The target was a CsbD-like domain-containing protein from Bacteroidota, possibly a single domain of it. Its binding site was mostly helical, with leucines set among acidic residues and lysines. The binder was a nanobody, numbered here sequentially rather than by an antibody scheme. All structures and binding outcomes below were computed, and none came from an experiment.

Target sequence: MDKLQLKGKWNQLKGAVKQEWADLTDDDLLYVEGKEDELLGRIQEKTGKAKDELLTWLDKKIKDLD

Starting nanobody: QVQLVESGGGLVQAGGSLRLSCAASRSIIEISTIGWYRQAPGKQRELVADITSRGSTNYADSVKGRFTIARDNAKNTAYLQMNSLKPEDTAVYYCNARHEIFRSFQLWGQGTQVTVSS

Here is the predicted structure of the unmutated complex.
């Protein structure tokens, strides 16, 4: 994935994230360009998943949206 | 979990060549800036070369013209071709992968020893 894919597809990815981890809220998933590390941190905090696991999952989902 | 594994280090005479490899999972290499760093005994770790996901390269002045960094995303591997090796190139070489969007995420390998004898 690259930054344009993430930015352009975040609303679709957010839906998939909420389906996978129902405890995440819209506030947890607020996307701000330049603050992607904070977004990943909020997801990690609530899911307990390792960063590499979350990043692998996100990359797969963004590729599946094509 | 994803890990970086370096290989290709060893002992070589001055003027010789070595090719280092750094292997990882496909998603990490493809979407990361891959860097080679080195650390000689008693010195700080220093950047040797890096290559972005889009193929832009950067080299330390001390290795320009002698070392070439490359990536093969199909094999999920990055390479450092080291030519015209000098004794001052002796160090432990580390591979690093830093995510280009989630920049707090990075991986380090365990290192591979390169020893250049005069």
């Amino acid at each position: 994935m690259d930054k344009l894919q993430l930015k352009g597809k975040w609303n679709q990815l957010k839906g998939a994230v909420k389906q996978e981890w129902a405890d995440l809220t819209d506030d947890d998933l607020l996307y701000v360009e330049g603050k992607e590390d904070e977004l990943l941190g909020r997801i990690q905090e609530k899911t307990g998943k390792a960063k590499d696991e979350l990043l692998t999952w996100l990359d797969k989902k963004i590729k599946d949206l094509d | 979990q994803v890990q970086l594994v370096e290989s290709g280090g060893g002992l070589v005479q001055a003027g010789g060549s070595l090719r280092l490899s750094c292997a990882a999972s496909r998603s990490i290499i493809e979407i990361s800036t891959i860097g080679w760093y080195r650390q000689a005994p008693g010195k700080q770790r220093e950047l040797v070369a890096d290559i972005t996901s889009r193929g832009s390269t950067n080299y330390a002045d001390s290795v320009k013209g002698r070392f070439t960094i490359a990536r093969d995303n199909a094999k999920n591997t990055a390479y450092l071709q080291m030519n015209s090796l000098k004794p001052e190139d002796t160090a432990v070489y580390y591979c690093n992968a830093r995510h280009e969007i989630f920049r707090s995420f990075q991986l380090w390998g365990q290192g591979t020893q390169v020893t250049v004898s005069s």

At the start, the nanobody's CDR3 supplied most of the interface. Its Phe102 lay against target Leu6, Glu36, Leu40 and Leu55, and its Phe105 against target Lys51, Asp52 and Leu55. Between them, the backbone of binder Arg103 and Ser104 hydrogen-bonded to target Asp37.

The first design combined I31V, H99F and S104H, and the set was predicted to be tolerated, without gain. The pose shifted: binder residue 31 left target Met1 for Asp59 and Lys60, and the new Phe99 spread along the helix bearing target Leu55. Binder His104, however, lost the serine's hydrogen bonds to target Asp37 and Lys51. Gains and losses may have cancelled, and the start remained the running best.

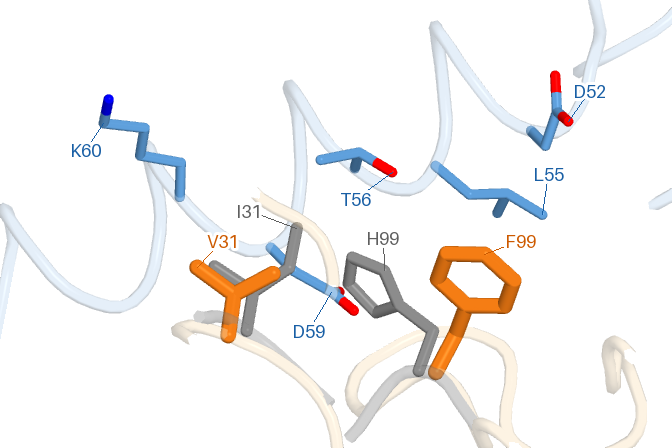
H99F and I31V beside target Asp52, Leu55, Thr56, Asp59 and Lys60, with old side chains gray, new ones orange and target residues blue. Each close-up shows one of several predicted models, with close polar atoms joined by dashes; some don't hold up in repeat predictions, and the text doesn't count them.

With F105L in CDR3, the modelled interaction got weaker. The ring had covered target Lys51, Asp52 and Leu55, and the variant could not be placed reliably. Leucine is also hydrophobic, but probably lacked the broad, flat face needed there.

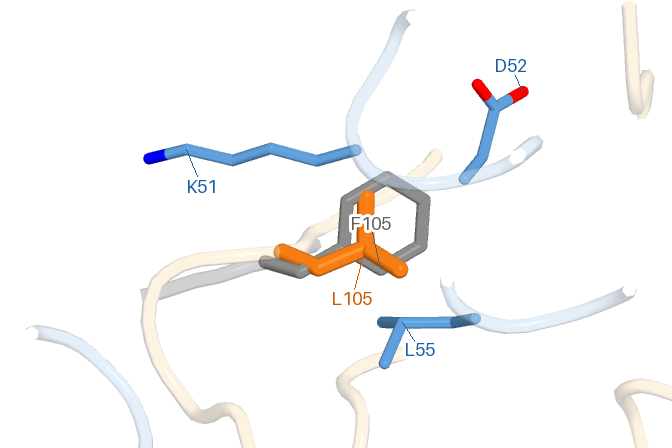
F105L with target Lys51, Asp52 and Leu55.

I29L, E30T and S104G together were favored by the calculation and became the running best. In CDR1, Thr30 gave up a salt bridge to target Lys63, while Leu29, like its predecessor, made no lasting contact. In CDR3, Gly104 kept only the backbone hydrogen bond to target Asp37. Binder Ile31 moved from target Met1 onto Asp59 and Ile62, so the loops may have settled better, though no single edit could be credited.

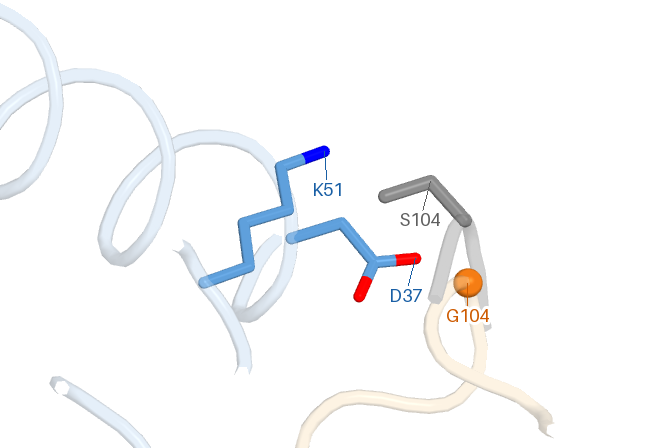
S104G near target Asp37 and Lys51.

R54K, in CDR2, left the modelled interaction about the same and was not kept. Arginine had formed a salt bridge with target Asp2 and a hydrogen bond with Gln5, whereas lysine only grazed that region. Such polar contacts compete with water and may have added little.

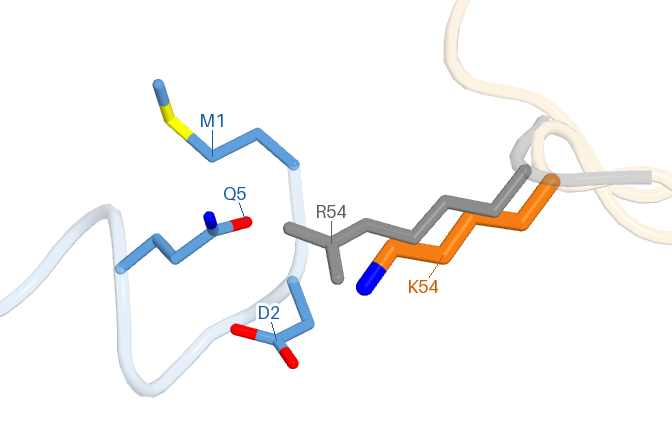
R54K beside target Met1, Asp2 and Gln5.

A design carrying I28R, F102V and F105Y was predicted to be severely damaging, and it had no dependable pose. All three original side chains had touched target Leu55, with binder Ile28 reaching it from CDR1. Adding a charge, removing a ring and adding a hydroxyl plausibly spoiled this hydrophobic cluster, but their effects could not be separated here.

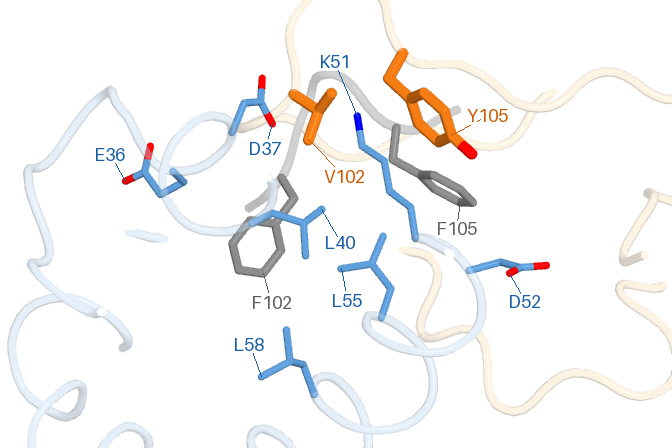
F102V and F105Y among target Glu36, Leu40, Lys51, Asp52, Leu55 and Leu58.

F102I alone was expected to reduce affinity sharply. In the running best, the phenylalanine bridged target Glu36 and Leu40 on one helical stretch and Leu55 and Leu58 on another. Isoleucine yielded no convincing complex, suggesting that hydrophobicity without the ring's reach was insufficient.

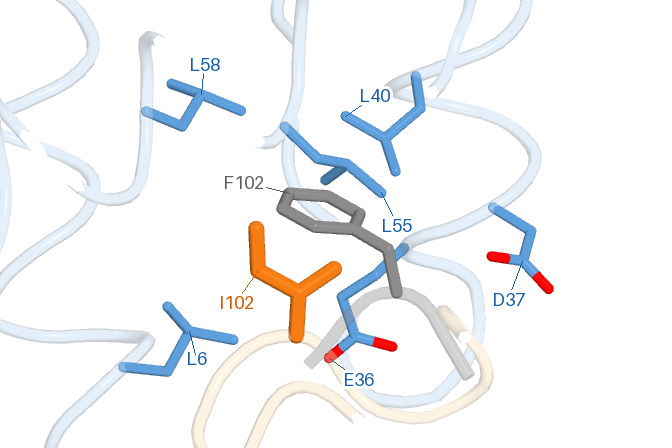
F102I with target Leu6, Glu36, Leu40, Leu55 and Leu58.

The combination of I28T, I31H and F102L was strongly disfavored by the calculation, and its placement was uncertain. It made two CDR1 side chains more polar, one facing target Asp52 and Leu55, the other Asp59 and Ile62. It also removed the ring at binder position 102, and any of these changes could have contributed.

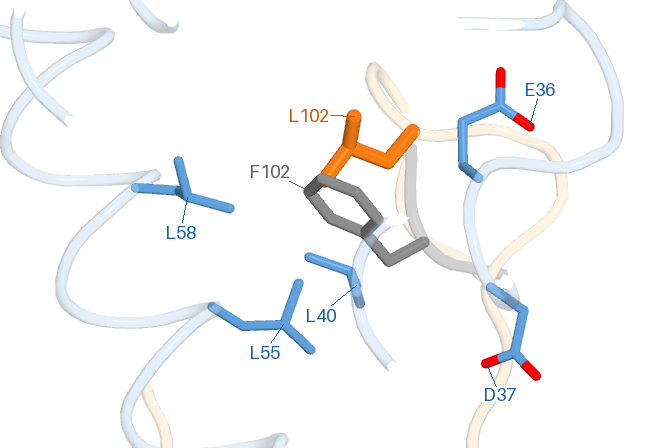
F102L with target Glu36, Asp37, Leu40, Leu55 and Leu58.

F102Q made the modelled interaction much weaker. No trustworthy pose emerged, but an amide would be poorly suited to the target leucines that the ring had touched, since their side chains offer no hydrogen bonds in exchange for lost water.

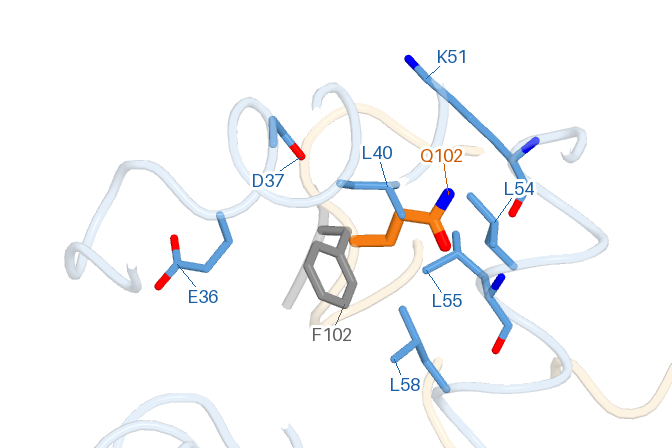
F102Q among target Glu36, Leu40, Leu54, Leu55 and Leu58.

R54S was predicted to be tolerated, and the running best stayed as it was. The short serine lost the links to target Asp2 and Gln5, and binder His99 came away from target Asp59. As with lysine, the result suggested that this CDR2 arginine was dispensable.

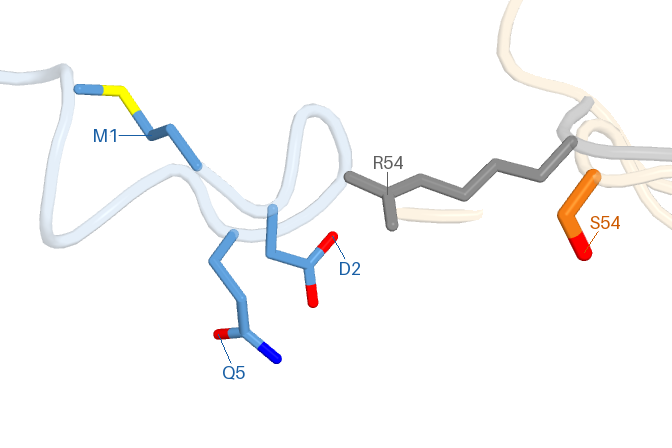
R54S near target Met1, Asp2 and Gln5.

Next came I28H, T30A and I101H, jointly expected to reduce affinity greatly. Binder Ile28 had rested on target Asp52 and Leu55, and binder Ile101 on target Leu6 and Glu36, while the threonine had no stable partner. Polar rings may have fitted those packing sites poorly, although without a reliable pose the cause stayed open.

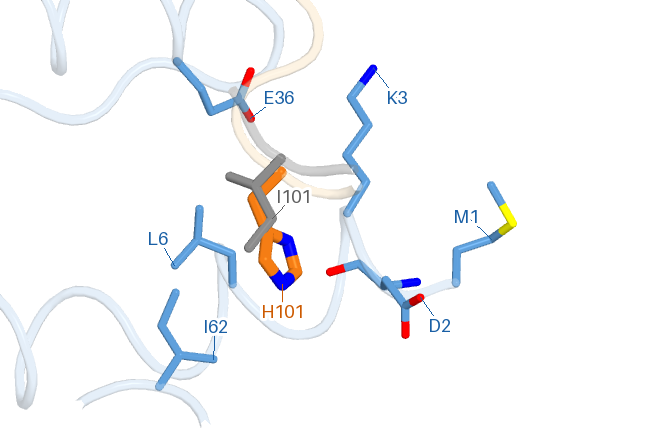
I101H with target Met1, Asp2, Lys3, Leu6 and Glu36.

Pairing F102S with G104K was predicted to be highly damaging and left the binding geometry unresolved. Serine could hardly fill the ring's space among the target leucines. Lysine might have paired with target Asp37, but it could equally have disturbed the backbone hydrogen bond that glycine made there.

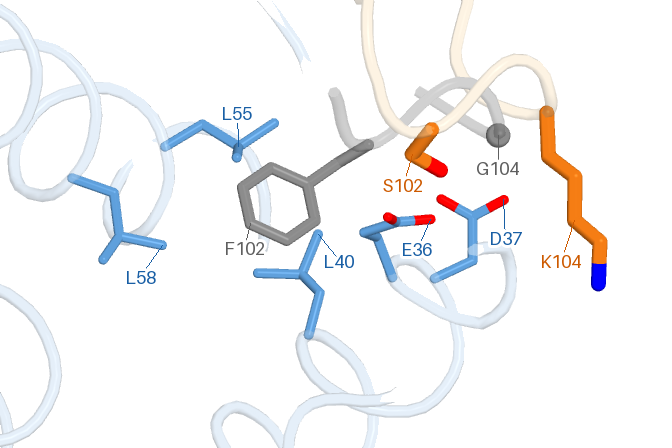
F102S and G104K beside target Glu36, Asp37, Leu40, Leu55 and Leu58.

F102V, now on its own, was heavily disfavored by the calculation, again with no credible pose. This edit was thus sufficient for a large loss without I28R or F105Y. Valine was presumably too short to span target Leu40, Leu55 and Leu58.

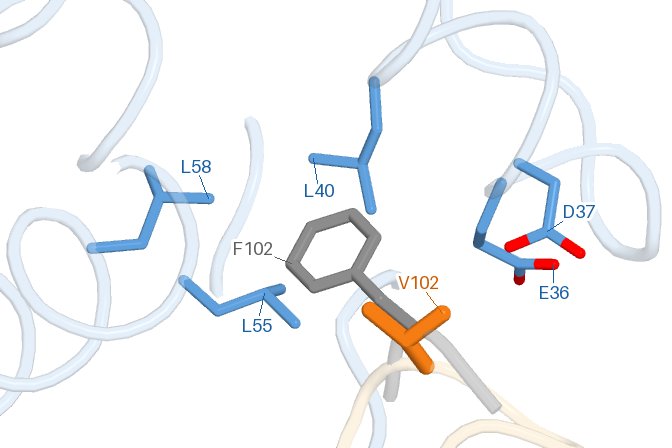
F102V with target Glu36, Asp37, Leu40, Leu55 and Leu58.

Q106E, in CDR3, was predicted to be advantageous and was carried into the running best. Neither glutamine nor glutamate touched the target consistently, so the contacts did not explain the gain.

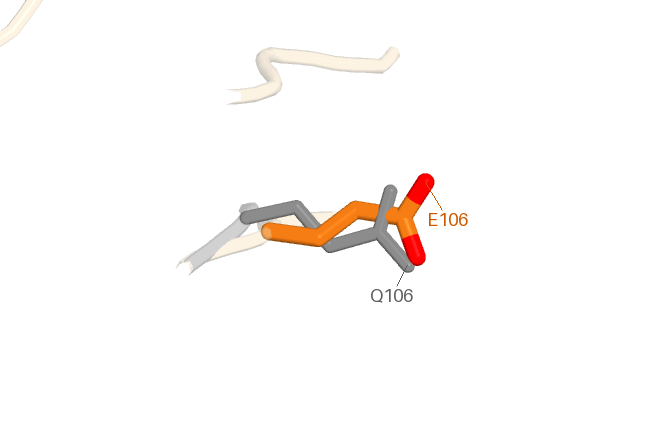
Q106E, with no target residue near enough to be drawn.

With I31V and F105H, the modelled interaction became far weaker. Binder Val31 kept target Asp59 but lost Ile62 and Lys63, and binder His105 kept target Lys51 and Leu55 but lost Asp52. Binder Arg103 also approached target Lys3, a like charge. Thinner packing and repulsion could both have mattered.

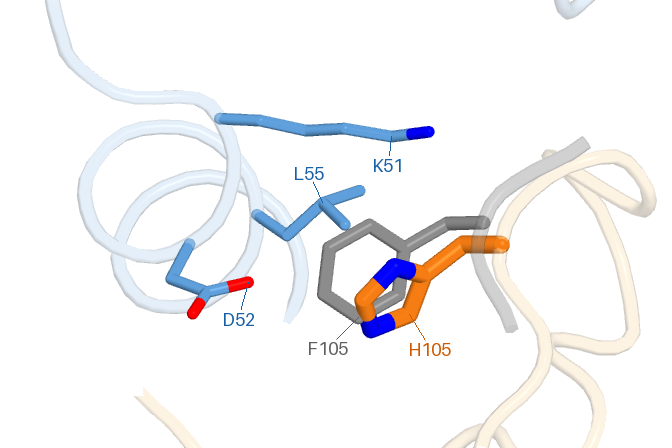
F105H against target Lys51, Asp52 and Leu55.

I31L and I101L were expected to enhance affinity greatly, and both entered the running best. Binder Leu101 retained target Leu6 and Glu36 and added the target's aromatic Trp10 and Tyr31. Binder Leu31 stayed on target Ile62 while exchanging Asp59 and Lys63 for Lys9. Binder Ser27 gained hydrogen bonds to target Asp59 and Lys63, as binder His99 lost its bond to the former. Leucine branches farther from the backbone than isoleucine, so the pair's benefit probably came from shape.

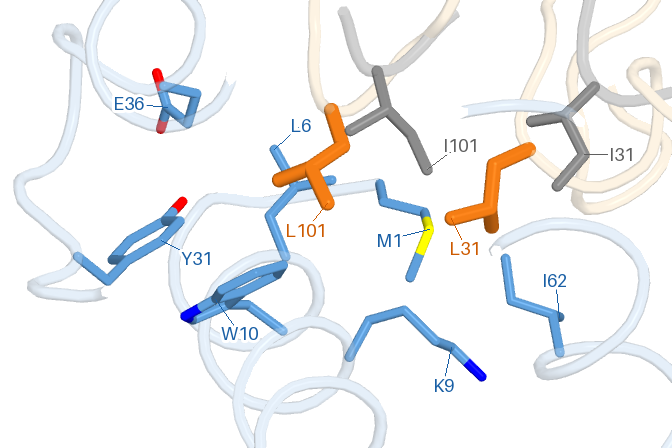
I101L and I31L among target Leu6, Lys9, Trp10, Tyr31, Glu36 and Ile62.

The design with T30S, R103Y and F105L was strongly disfavored by the calculation and could not be positioned with confidence. In the running best, binder Thr30 now hydrogen-bonded to target Asp59 and leaned on Ile62. The edits therefore altered that contact, the residue whose backbone held target Asp37, and the ring over target Leu55 all at once.

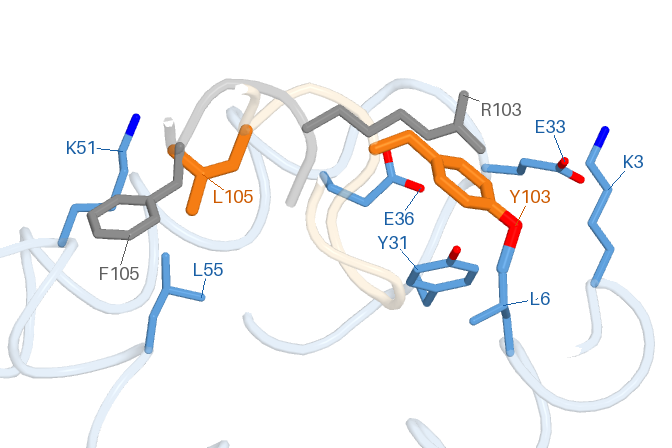
F105L and R103Y with target Lys3, Tyr31, Glu33, Glu36, Lys51 and Leu55.

T30S by itself was predicted to be very damaging. Serine merely brushed target Asp59 and Lys63, the pose moved, binder Ser27 lost its hydrogen bonds, and binder Arg103 drew near target Lys3. Serine lacks only threonine's methyl group, which may have steadied CDR1 against target Ile62 and oriented the hydroxyl.

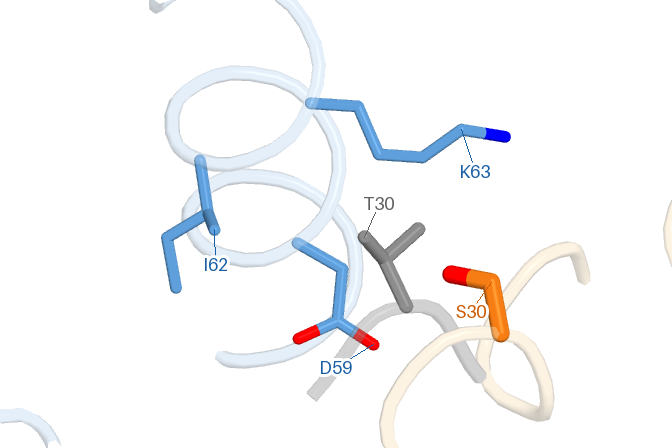
T30S beside target Asp59, Ile62 and Lys63.

S53W with R103N was expected to cut affinity substantially. Where serine had scarcely reached the target, the CDR2 tryptophan lay against target Gln5, Leu6 and Lys9. Yet binder Asn103 lost the backbone bond to target Asp37, and binder Leu31 and Ile28 lost target Lys9 and Asp52, respectively. The added surface apparently did not repay the disruption.

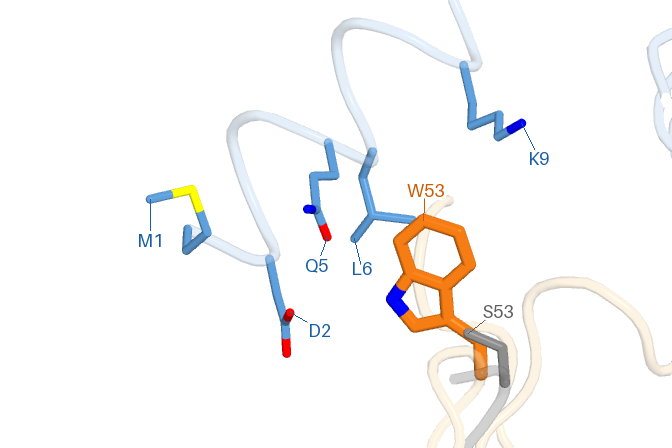
S53W with target Met1, Asp2, Gln5, Leu6 and Lys9.

T30N weakened the modelled interaction. Asparagine preserved the backbone and side-chain hydrogen bonds to target Asp59 but not the packing against Ile62, and binder Ser27 and Asn73 lost their bonds to target Lys63. Taken with serine, this suggested that threonine served through both its polar and nonpolar groups.

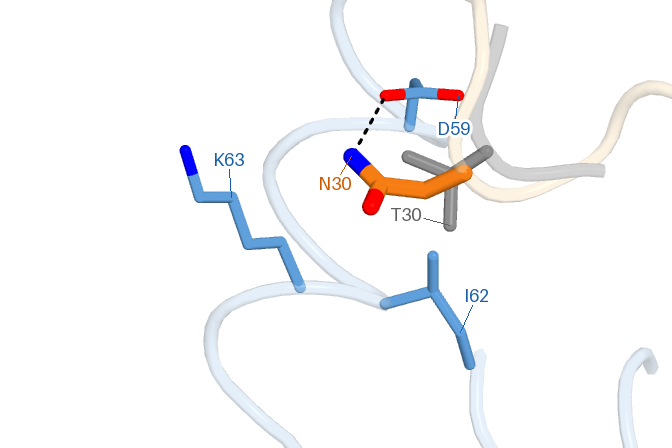
T30N beside target Asp59, Ile62 and Lys63.

The overall best design carried I29L, E30T, I31L, I101L, S104G and Q106E. The calculation favored it far above the start, and its interface was predicted with confidence.

Final nanobody: QVQLVESGGGLVQAGGSLRLSCAASRSILTLSTIGWYRQAPGKQRELVADITSRGSTNYADSVKGRFTIARDNAKNTAYLQMNSLKPEDTAVYYCNARHELFRGFELWGQGTQVTVSS

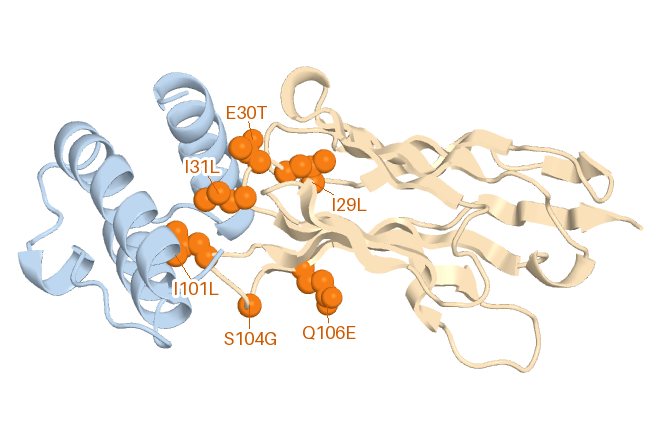
The final complex, with the target pale blue, the binder pale orange and side chains differing from the start as orange spheres.

The predictions favored a binder with phenylalanine at position 102, seated among target Trp10, Glu36, Leu39, Leu40, Leu55 and Leu58, and another at 105 over target Lys51, Asp52 and Leu55. Every design replacing either ring fared worse. Around them, the preferred binder had leucines at 31 and 101, tested as a pair, reaching target Ile62 and the target's aromatic residues, respectively. Threonine suited binder position 30, joining target Asp59 and Ile62, while the backbone of binder Arg103 and Gly104 held target Asp37. Glutamate was favored at binder position 106 for no visible reason, and position 54 accepted lysine or serine. The calculations argued against smaller or more polar side chains in the hydrophobic cluster, and against buying new surface at the expense of established CDR1 and CDR3 contacts.